Side-chain swaps in a nanobody against a Rhodococcus PH domain-containing protein

The starting design is a nanobody (VHH) that sits with its three binding loops against a helical surface of a Rhodococcus PH domain-containing protein. All structures and binding outcomes here are computed, and none has been measured.

The target sequence, possibly one domain of the protein: MRLVTADDNFPLAGDADHEQASVWVEMLDREIDEVSAAIEKTEQKALAEHRVGAVDRARRFDAEVERLGAQLRELHRMRRNLTDRFS

The starting nanobody: EVQLVESGGGLVQPGGSLRLSCAASGFTLSVYEMSWVRQAPGKGLEWIGRIDFFGSTSYNPSLQSLVTISRDNSKNTLYLQMNSLRAEDTATYYCARHALKNFEIDYWGQGTTVTVSS

The two are predicted to dock like this:
Amino acid sequence: MRLVTADDNFPLAGDADHEQASVWVEMLDREIDEVSAAIEKTEQKALAEHRVGAVDRARRFDAEVERLGAQLRELHRMRRNLTDRFS
Amino acid sequence: EVQLVESGGGLVQPGGSLRLSCAASGFTLSVYEMSWVRQAPGKGLEWIGRIDFFGSTSYNPSLQSLVTISRDNSKNTLYLQMNSLRAEDTATYYCARHALKNFEIDYWGQGTTVTVSS
Repeated sequence: MRLVTADDNFPLAGDADHEQASVWVEMLDREIDEVSAAIEKTEQKALAEHRVGAVDRARRFDAEVERLGAQLRELHRMRRNLTDRFS
Repeated sequence: EVQLVESGGGLVQPGGSLRLSCAASGFTLSVYEMSWVRQAPGKGLEWIGRIDFFGSTSYNPSLQSLVTISRDNSKNTLYLQMNSLRAEDTATYYCARHALKNFEIDYWGQGTTVTVSS
């Protein structure tokens, strides 16, 4: 996950700034889609391992879900910060 | 397979309190935004509140003094605490999961019925 610096330093200067923010929101939406899909796939892997009693493998997938969840949380925070500034 | 199973409903006297549970399976509850919703007999759906992606709760303003949402991640379970119950709180109570991508509700439980009657 790439760290974005504090404030998301966008000068508010009108239509050009809103257009640039729209591009960034579109990029974040693509990443949100990707991480969301990864969570769902990893949850299915954890479920499959639990069903066969592979507790250690299931725990590793559960931990990966938590890591991806934290990443998704940051992506949604960044998206909300952009939309709040430029809406 | 995603499942949400509500429990804890029943008959309660006015002024009473009740805690509802929502047991989740097939997904990790802590990474999803979750809501409680209710439907009184013959009425539409009424949103009660949610616990969001960041762990913060927000509530329908008309209910916020009466309800508390919490969760226990070790049990993969969501809770709704209700206090000072009145006849108008008689309803079927549902927990709902919001999709990761767009936060639209994608799964509902079958509901648990609360009846508030003297």

Numbering runs sequentially along each chain and follows no antibody scheme. In the binder's CDR1 loop, T28, S30, V31 and Y32 cover target E43, V65, E66, G69 and R73. In CDR2, F53 and F54 lie along target L72, R73, H76, R77 and R80. In CDR3, L100, K101 and F103 meet target D33, S36, I39, L72 and H76. Each candidate is built from and compared with the best design so far, called the reference.

1. Q: Binder F53 rests against target L72, R73 and H76, with a backbone hydrogen bond to R73. What does F53->W do? A: The candidate ranks worse. It has no reliable modelled pose, so crowding by the larger tryptophan ring is only a possible explanation.

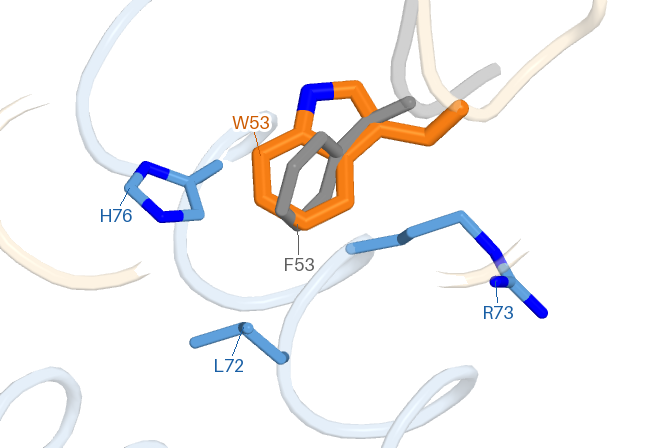
F53->W beside target L72, R73 and H76, with the old side chain gray, the new one orange and target residues blue. Each close-up shows one of several predicted models, with close polar atoms joined by dashes; the discussion ignores those that don't recur across predictions.

2. Q: Binder V31 nestles against target V65, E66 and G69. How does V31->F fare? A: It is expected to be a weaker binder, and its placement is uncertain. A glycine leaves a shallow hollow on a helix, and the one at target G69 may suit valine better than a bulky ring.

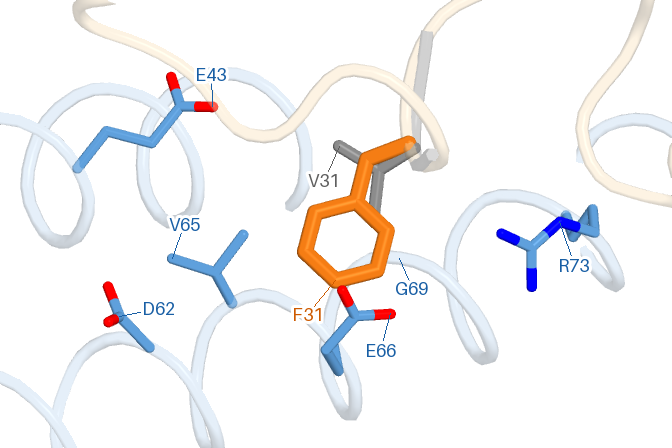
V31->F laid onto the reference pose, near target V65, E66 and G69.

3. Q: Binder L100 lies against target S36, I39 and L72 and makes a backbone hydrogen bond to H76. What follows from L100->F? A: This candidate ranks lower. Its contacts cannot be assigned with confidence. Both side chains are hydrophobic, which suggests that size or shape matters here.

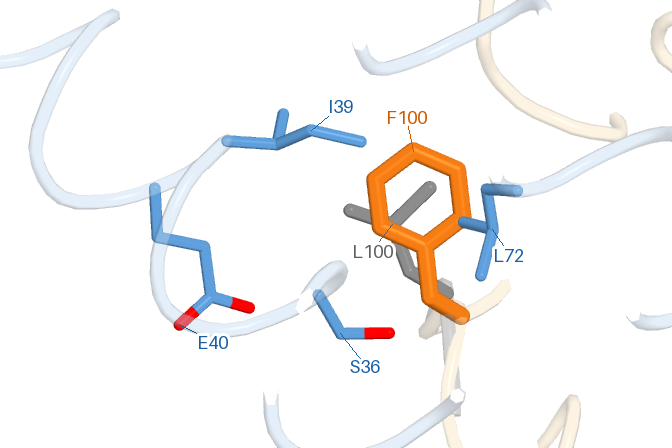
L100->F laid onto the reference pose, near target S36, I39 and L72.

4. Q: Binder Y32 leans on target E43 and hydrogen-bonds to it. What happens with Y32->R? A: The candidate ranks far better and becomes the reference. R32 forms a salt bridge with target E43, while binder K101 loses its bridge to target D33. A positive charge probably complements this acidic patch better than a neutral hydroxyl does.

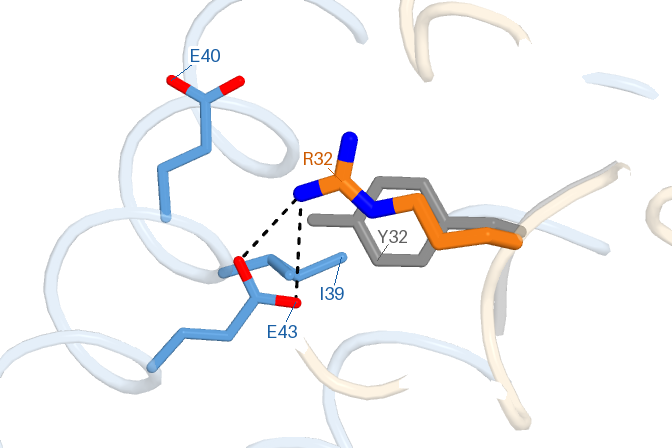
Y32->R with target I39, E40 and E43.

5. Q: Binder V31 contacts the target helix around V65 and G69, and binder F103 rests on target H76. What do V31->E and F103->T do together? A: The candidate is predicted to bind far more weakly, and no dependable pose emerges. Glutamate may be repelled by target E66, and threonine may be too short to cover H76, but the effects cannot be separated.

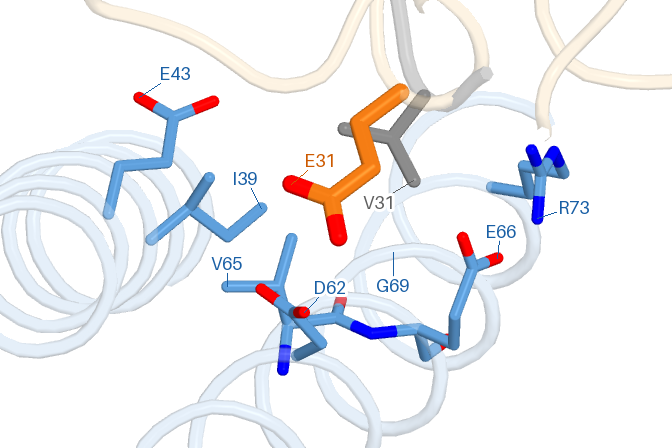
V31->E laid onto the reference pose, near target E43, V65, E66 and G69.

6. Q: Binder F53 touches target L72, R73 and H76, and has its backbone hydrogen bond to R73. How does F53->I compare? A: It ranks higher and is carried forward. I53 stays against target R73 and H76 but gives up L72 and the hydrogen bond, and binder V31 loses touch with target E66. These losses do not explain the gain, though the result with tryptophan also suggests that less bulk fits better here.

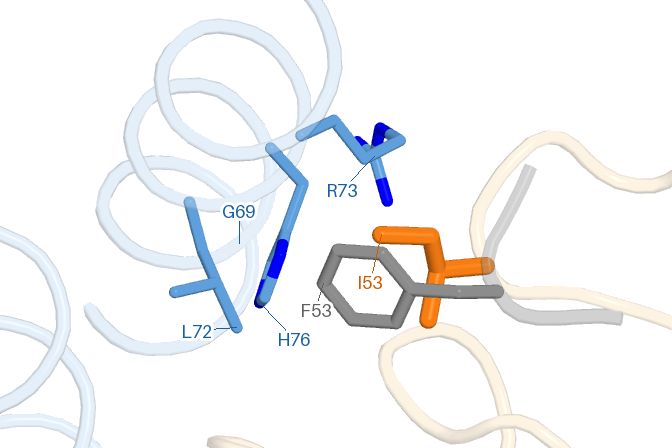
F53->I with target G69, L72, R73 and H76.

7. Q: Binder R32 forms a salt bridge with target E43. What is the effect of R32->S? A: A far weaker binder is expected. The candidate cannot be placed reliably on the target. Serine is short and uncharged, so losing the salt bridge is the likely cost.

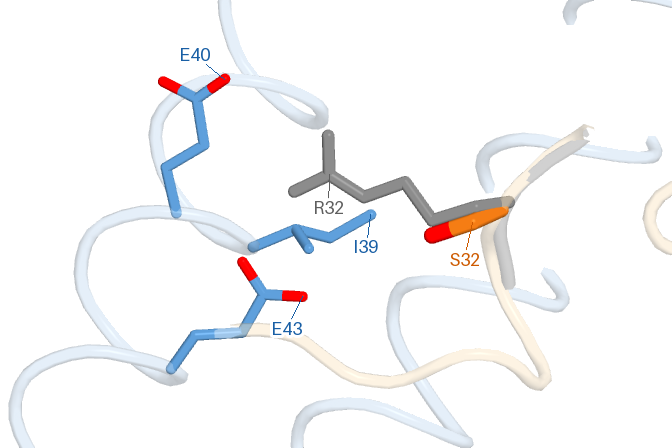
R32->S laid onto the reference pose, near target I39, E40 and E43.

8. Q: Binder T28 touches target V65 and makes a backbone hydrogen bond to E43, while binder V31 sits against target V65 and G69. What comes of T28->H with V31->Y? A: The pair ranks far worse. H28 makes no lasting contact, and Y31 reaches target I39 as well as V65 and G69. Binder F54 gains contact with target H76, and binder R97 gains a salt bridge to target E43. However, binder S30 and L100 lose their hydrogen bonds to target E66 and H76 respectively, and binder F103 comes off H76. The tyrosine's bulk may shift the interface, although this candidate isolates neither swap.

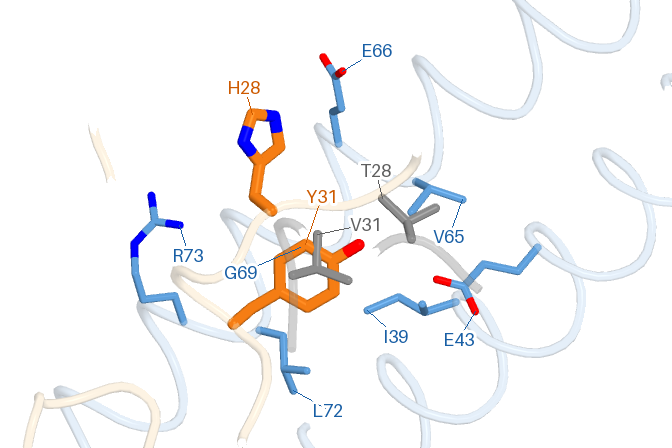
V31->Y and T28->H with target I39, E43, V65 and G69.

9. Q: Binder K101 lies against target D33. What does K101->S do? A: The ranking is about the same, and the reference keeps lysine. S101 only grazes target I32, D33, S36 and H76, so the long, charged side chain seems to add little here.

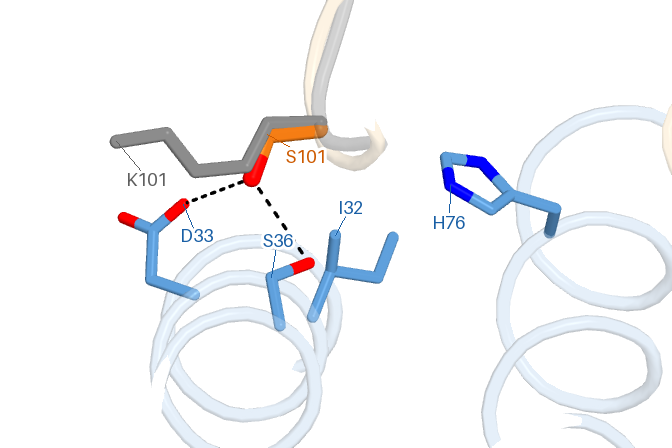
K101->S with target I32, D33, S36 and H76.

10. Q: Binder S30 hydrogen-bonds to target E66. How does S30->G fare? A: Predicted binding is essentially unchanged, and serine stays. G30 lacks that bond and just brushes target R73. The bond may be worth little because water can satisfy the same polar groups.

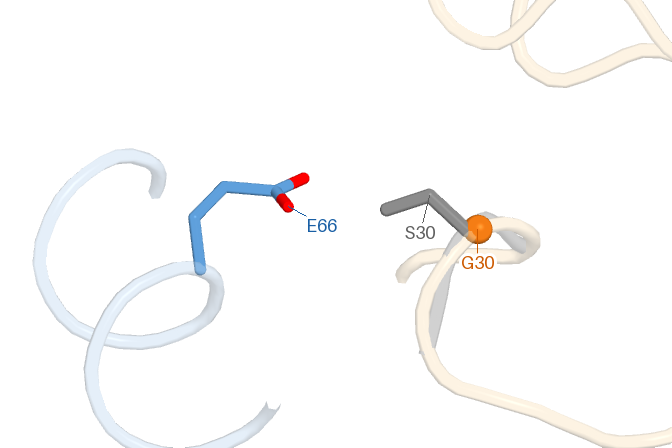
S30->G with target E66.

11. Q: Binder G26 lightly touches target E43 and L47, and binder A99 has no consistent contact with the target. What happens with G26->A and A99->N? A: The candidate is predicted to bind more tightly, and both swaps enter the reference. A26 skims target E43, Q44 and L47, while N99 still has no regular partner. The contacts do not explain the gain. An effect on loop shape is possible, but neither swap can take the credit alone.

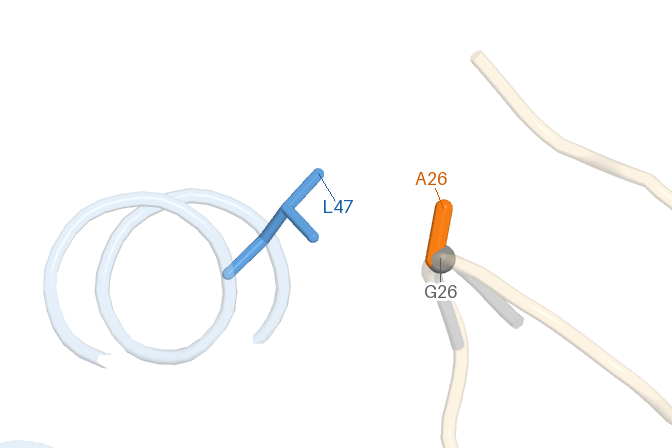
G26->A with target L47.

12. Q: Binder R32 pairs its charge with target E43. What follows from R32->L? A: The candidate ranks far lower and has no trustworthy pose. Leucine offers hydrophobic bulk but cannot form a salt bridge. With tyrosine and serine also well behind arginine, this position appears to need a positive charge with long reach.

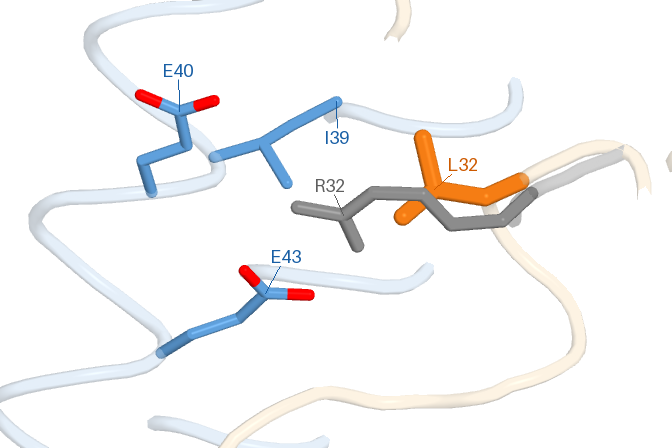
R32->L laid onto the reference pose, near target I39, E40 and E43.

13. Q: Binder T28 contacts target V65 and has a backbone hydrogen bond to E43. What does T28->H do alone? A: It ranks about level with the reference and is not kept. H28 preserves those contacts, presses against target E43 and hydrogen-bonds to target D62, with no evident benefit. This points to V31->Y as the likelier cause of the drop in candidate 8, though the reference has changed since then.

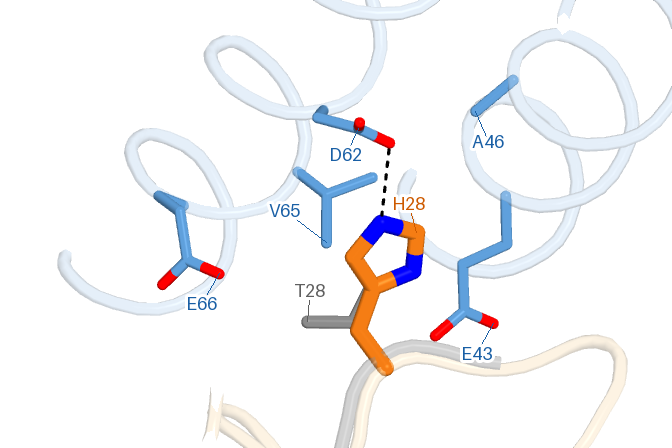
T28->H with target E43, D62 and V65.

14. Q: Binder S30 offers a hydrogen bond to target E66. How does S30->Y compare? A: The candidate is expected to bind about as well, and the reference stands. Y30 makes only glancing contact with target E66 and R73, and binder V31 slips off target V65. The position seems to have room for a ring without gaining anything from it.

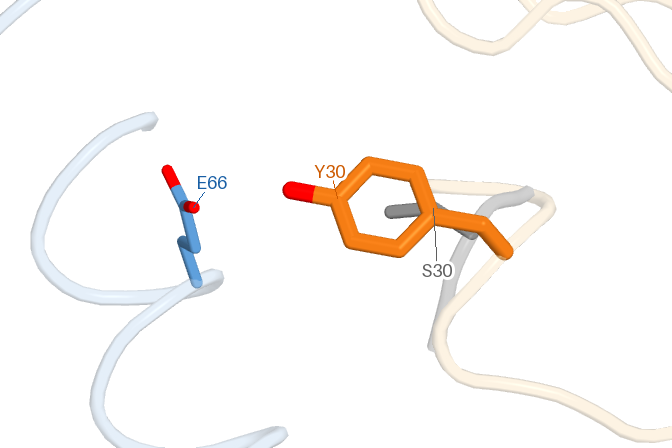
S30->Y with target E66.

15. Q: Binder A26 skims target E43, Q44 and L47, while binder L100 fits against target S36, I39 and L72, with a backbone hydrogen bond to H76. What comes of A26->S with L100->Y? A: Binding is predicted to be far weaker. S26 brushes target E43 and L47. Y100 keeps leucine's contacts and adds target E40 and a hydrogen bond to E43. Binder V31 regains target E66, and binder K101 loses contact with target S36. These contacts do not account for the drop. Candidate 3 suggests that a ring fits poorly at binder position 100, but A26->S may contribute too.

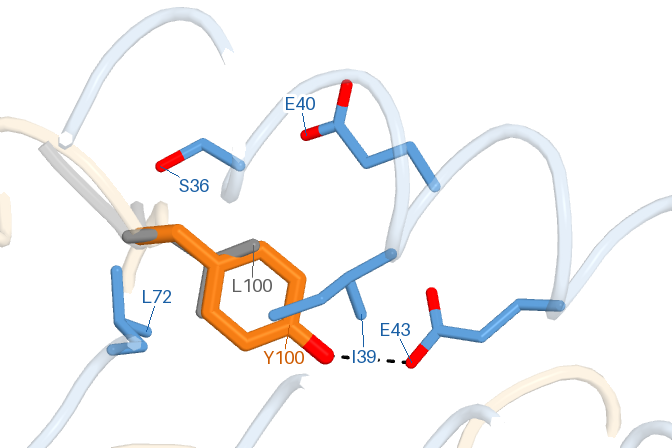
L100->Y with target S36, I39, E40, E43 and L72.

16. Q: Binder F54 lies across target R73, R77 and R80. What is the effect of F54->D? A: The candidate ranks far worse. Despite its opposite charge, D54 forms no stable contact with the arginines, while binder V31 picks up target E66. A phenyl ring can rest on arginine's long chain and flat charged tip, whereas aspartate is probably too short and too strongly hydrated to take its place.

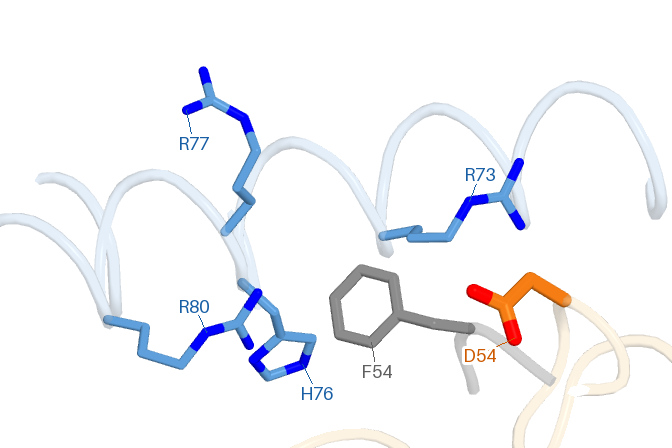
F54->D with target R73, H76, R77 and R80.

17. Q: Binder S30 still hydrogen-bonds to target E66. What does S30->G do now that the reference carries A26 and N99? A: Again the ranking hardly moves, and serine is retained. G30 only grazes target R73, which supports the view that the bond to E66 is dispensable.

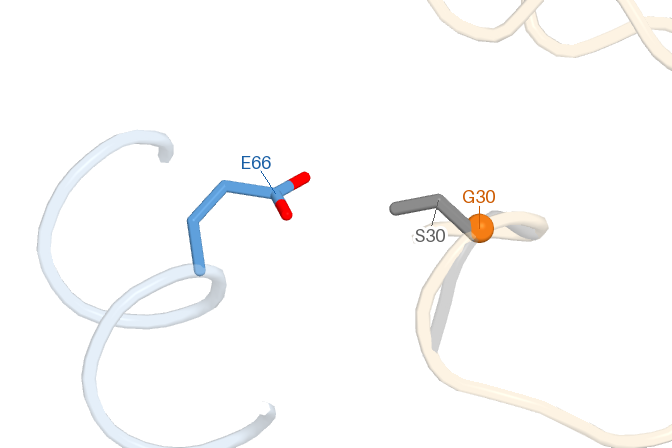
S30->G beside target E66.

18. Q: Binder F103 rests on target H76. How does F103->Y fare? A: It is expected to be a far weaker binder. Y103 stays against target H76 and adds a hydrogen bond to it, and binder S30 gains a backbone hydrogen bond to target R73. Binder L100, however, loses its contact with target L72 and its backbone hydrogen bond to H76. The new hydroxyl may compete for the histidine and unseat CDR3.

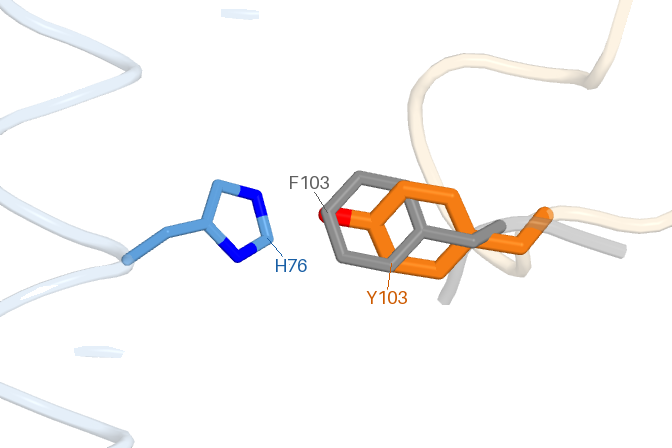
F103->Y with target H76.

The best design overall is candidate 11, which carries G26->A, Y32->R, F53->I and A99->N. It ranks far better than the starting design, and its interface is predicted with confidence.

Its sequence: EVQLVESGGGLVQPGGSLRLSCAASAFTLSVREMSWVRQAPGKGLEWIGRIDIFGSTSYNPSLQSLVTISRDNSKNTLYLQMNSLRAEDTATYYCARHNLKNFEIDYWGQGTTVTVSS

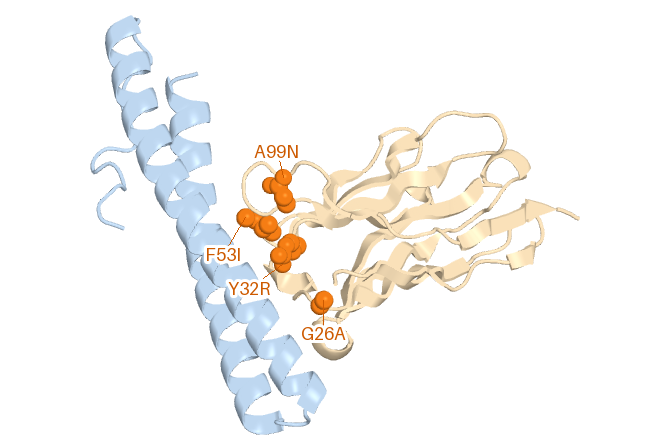
The whole final complex, with the target pale blue, the binder pale orange and side chains that differ from the start as orange spheres.

Against this target, the predictions favor a salt bridge supported by closely fitted hydrophobic side chains. The clearest preference is for arginine at binder position 32, facing target E43. In CDR2, they favor isoleucine over larger rings at position 53, against target R73 and H76, and phenylalanine at 54, across target R73, R77 and R80. Binder V31 suits the patch at target V65 and G69, binder L100 suits target S36, I39 and L72, and binder F103 suits target H76. Binder A26 and N99 are favored as a pair, for reasons the contacts leave open, while positions 28, 30 and 101 tolerate the single swaps tried.

The predictions argue against removing the charge at binder position 32, placing aromatic rings at 31 or 100, trading the ring at 54 for aspartate, or adding a hydroxyl at 103. Extra contacts alone do not make a design rank higher, especially when they come at the expense of those around target H76.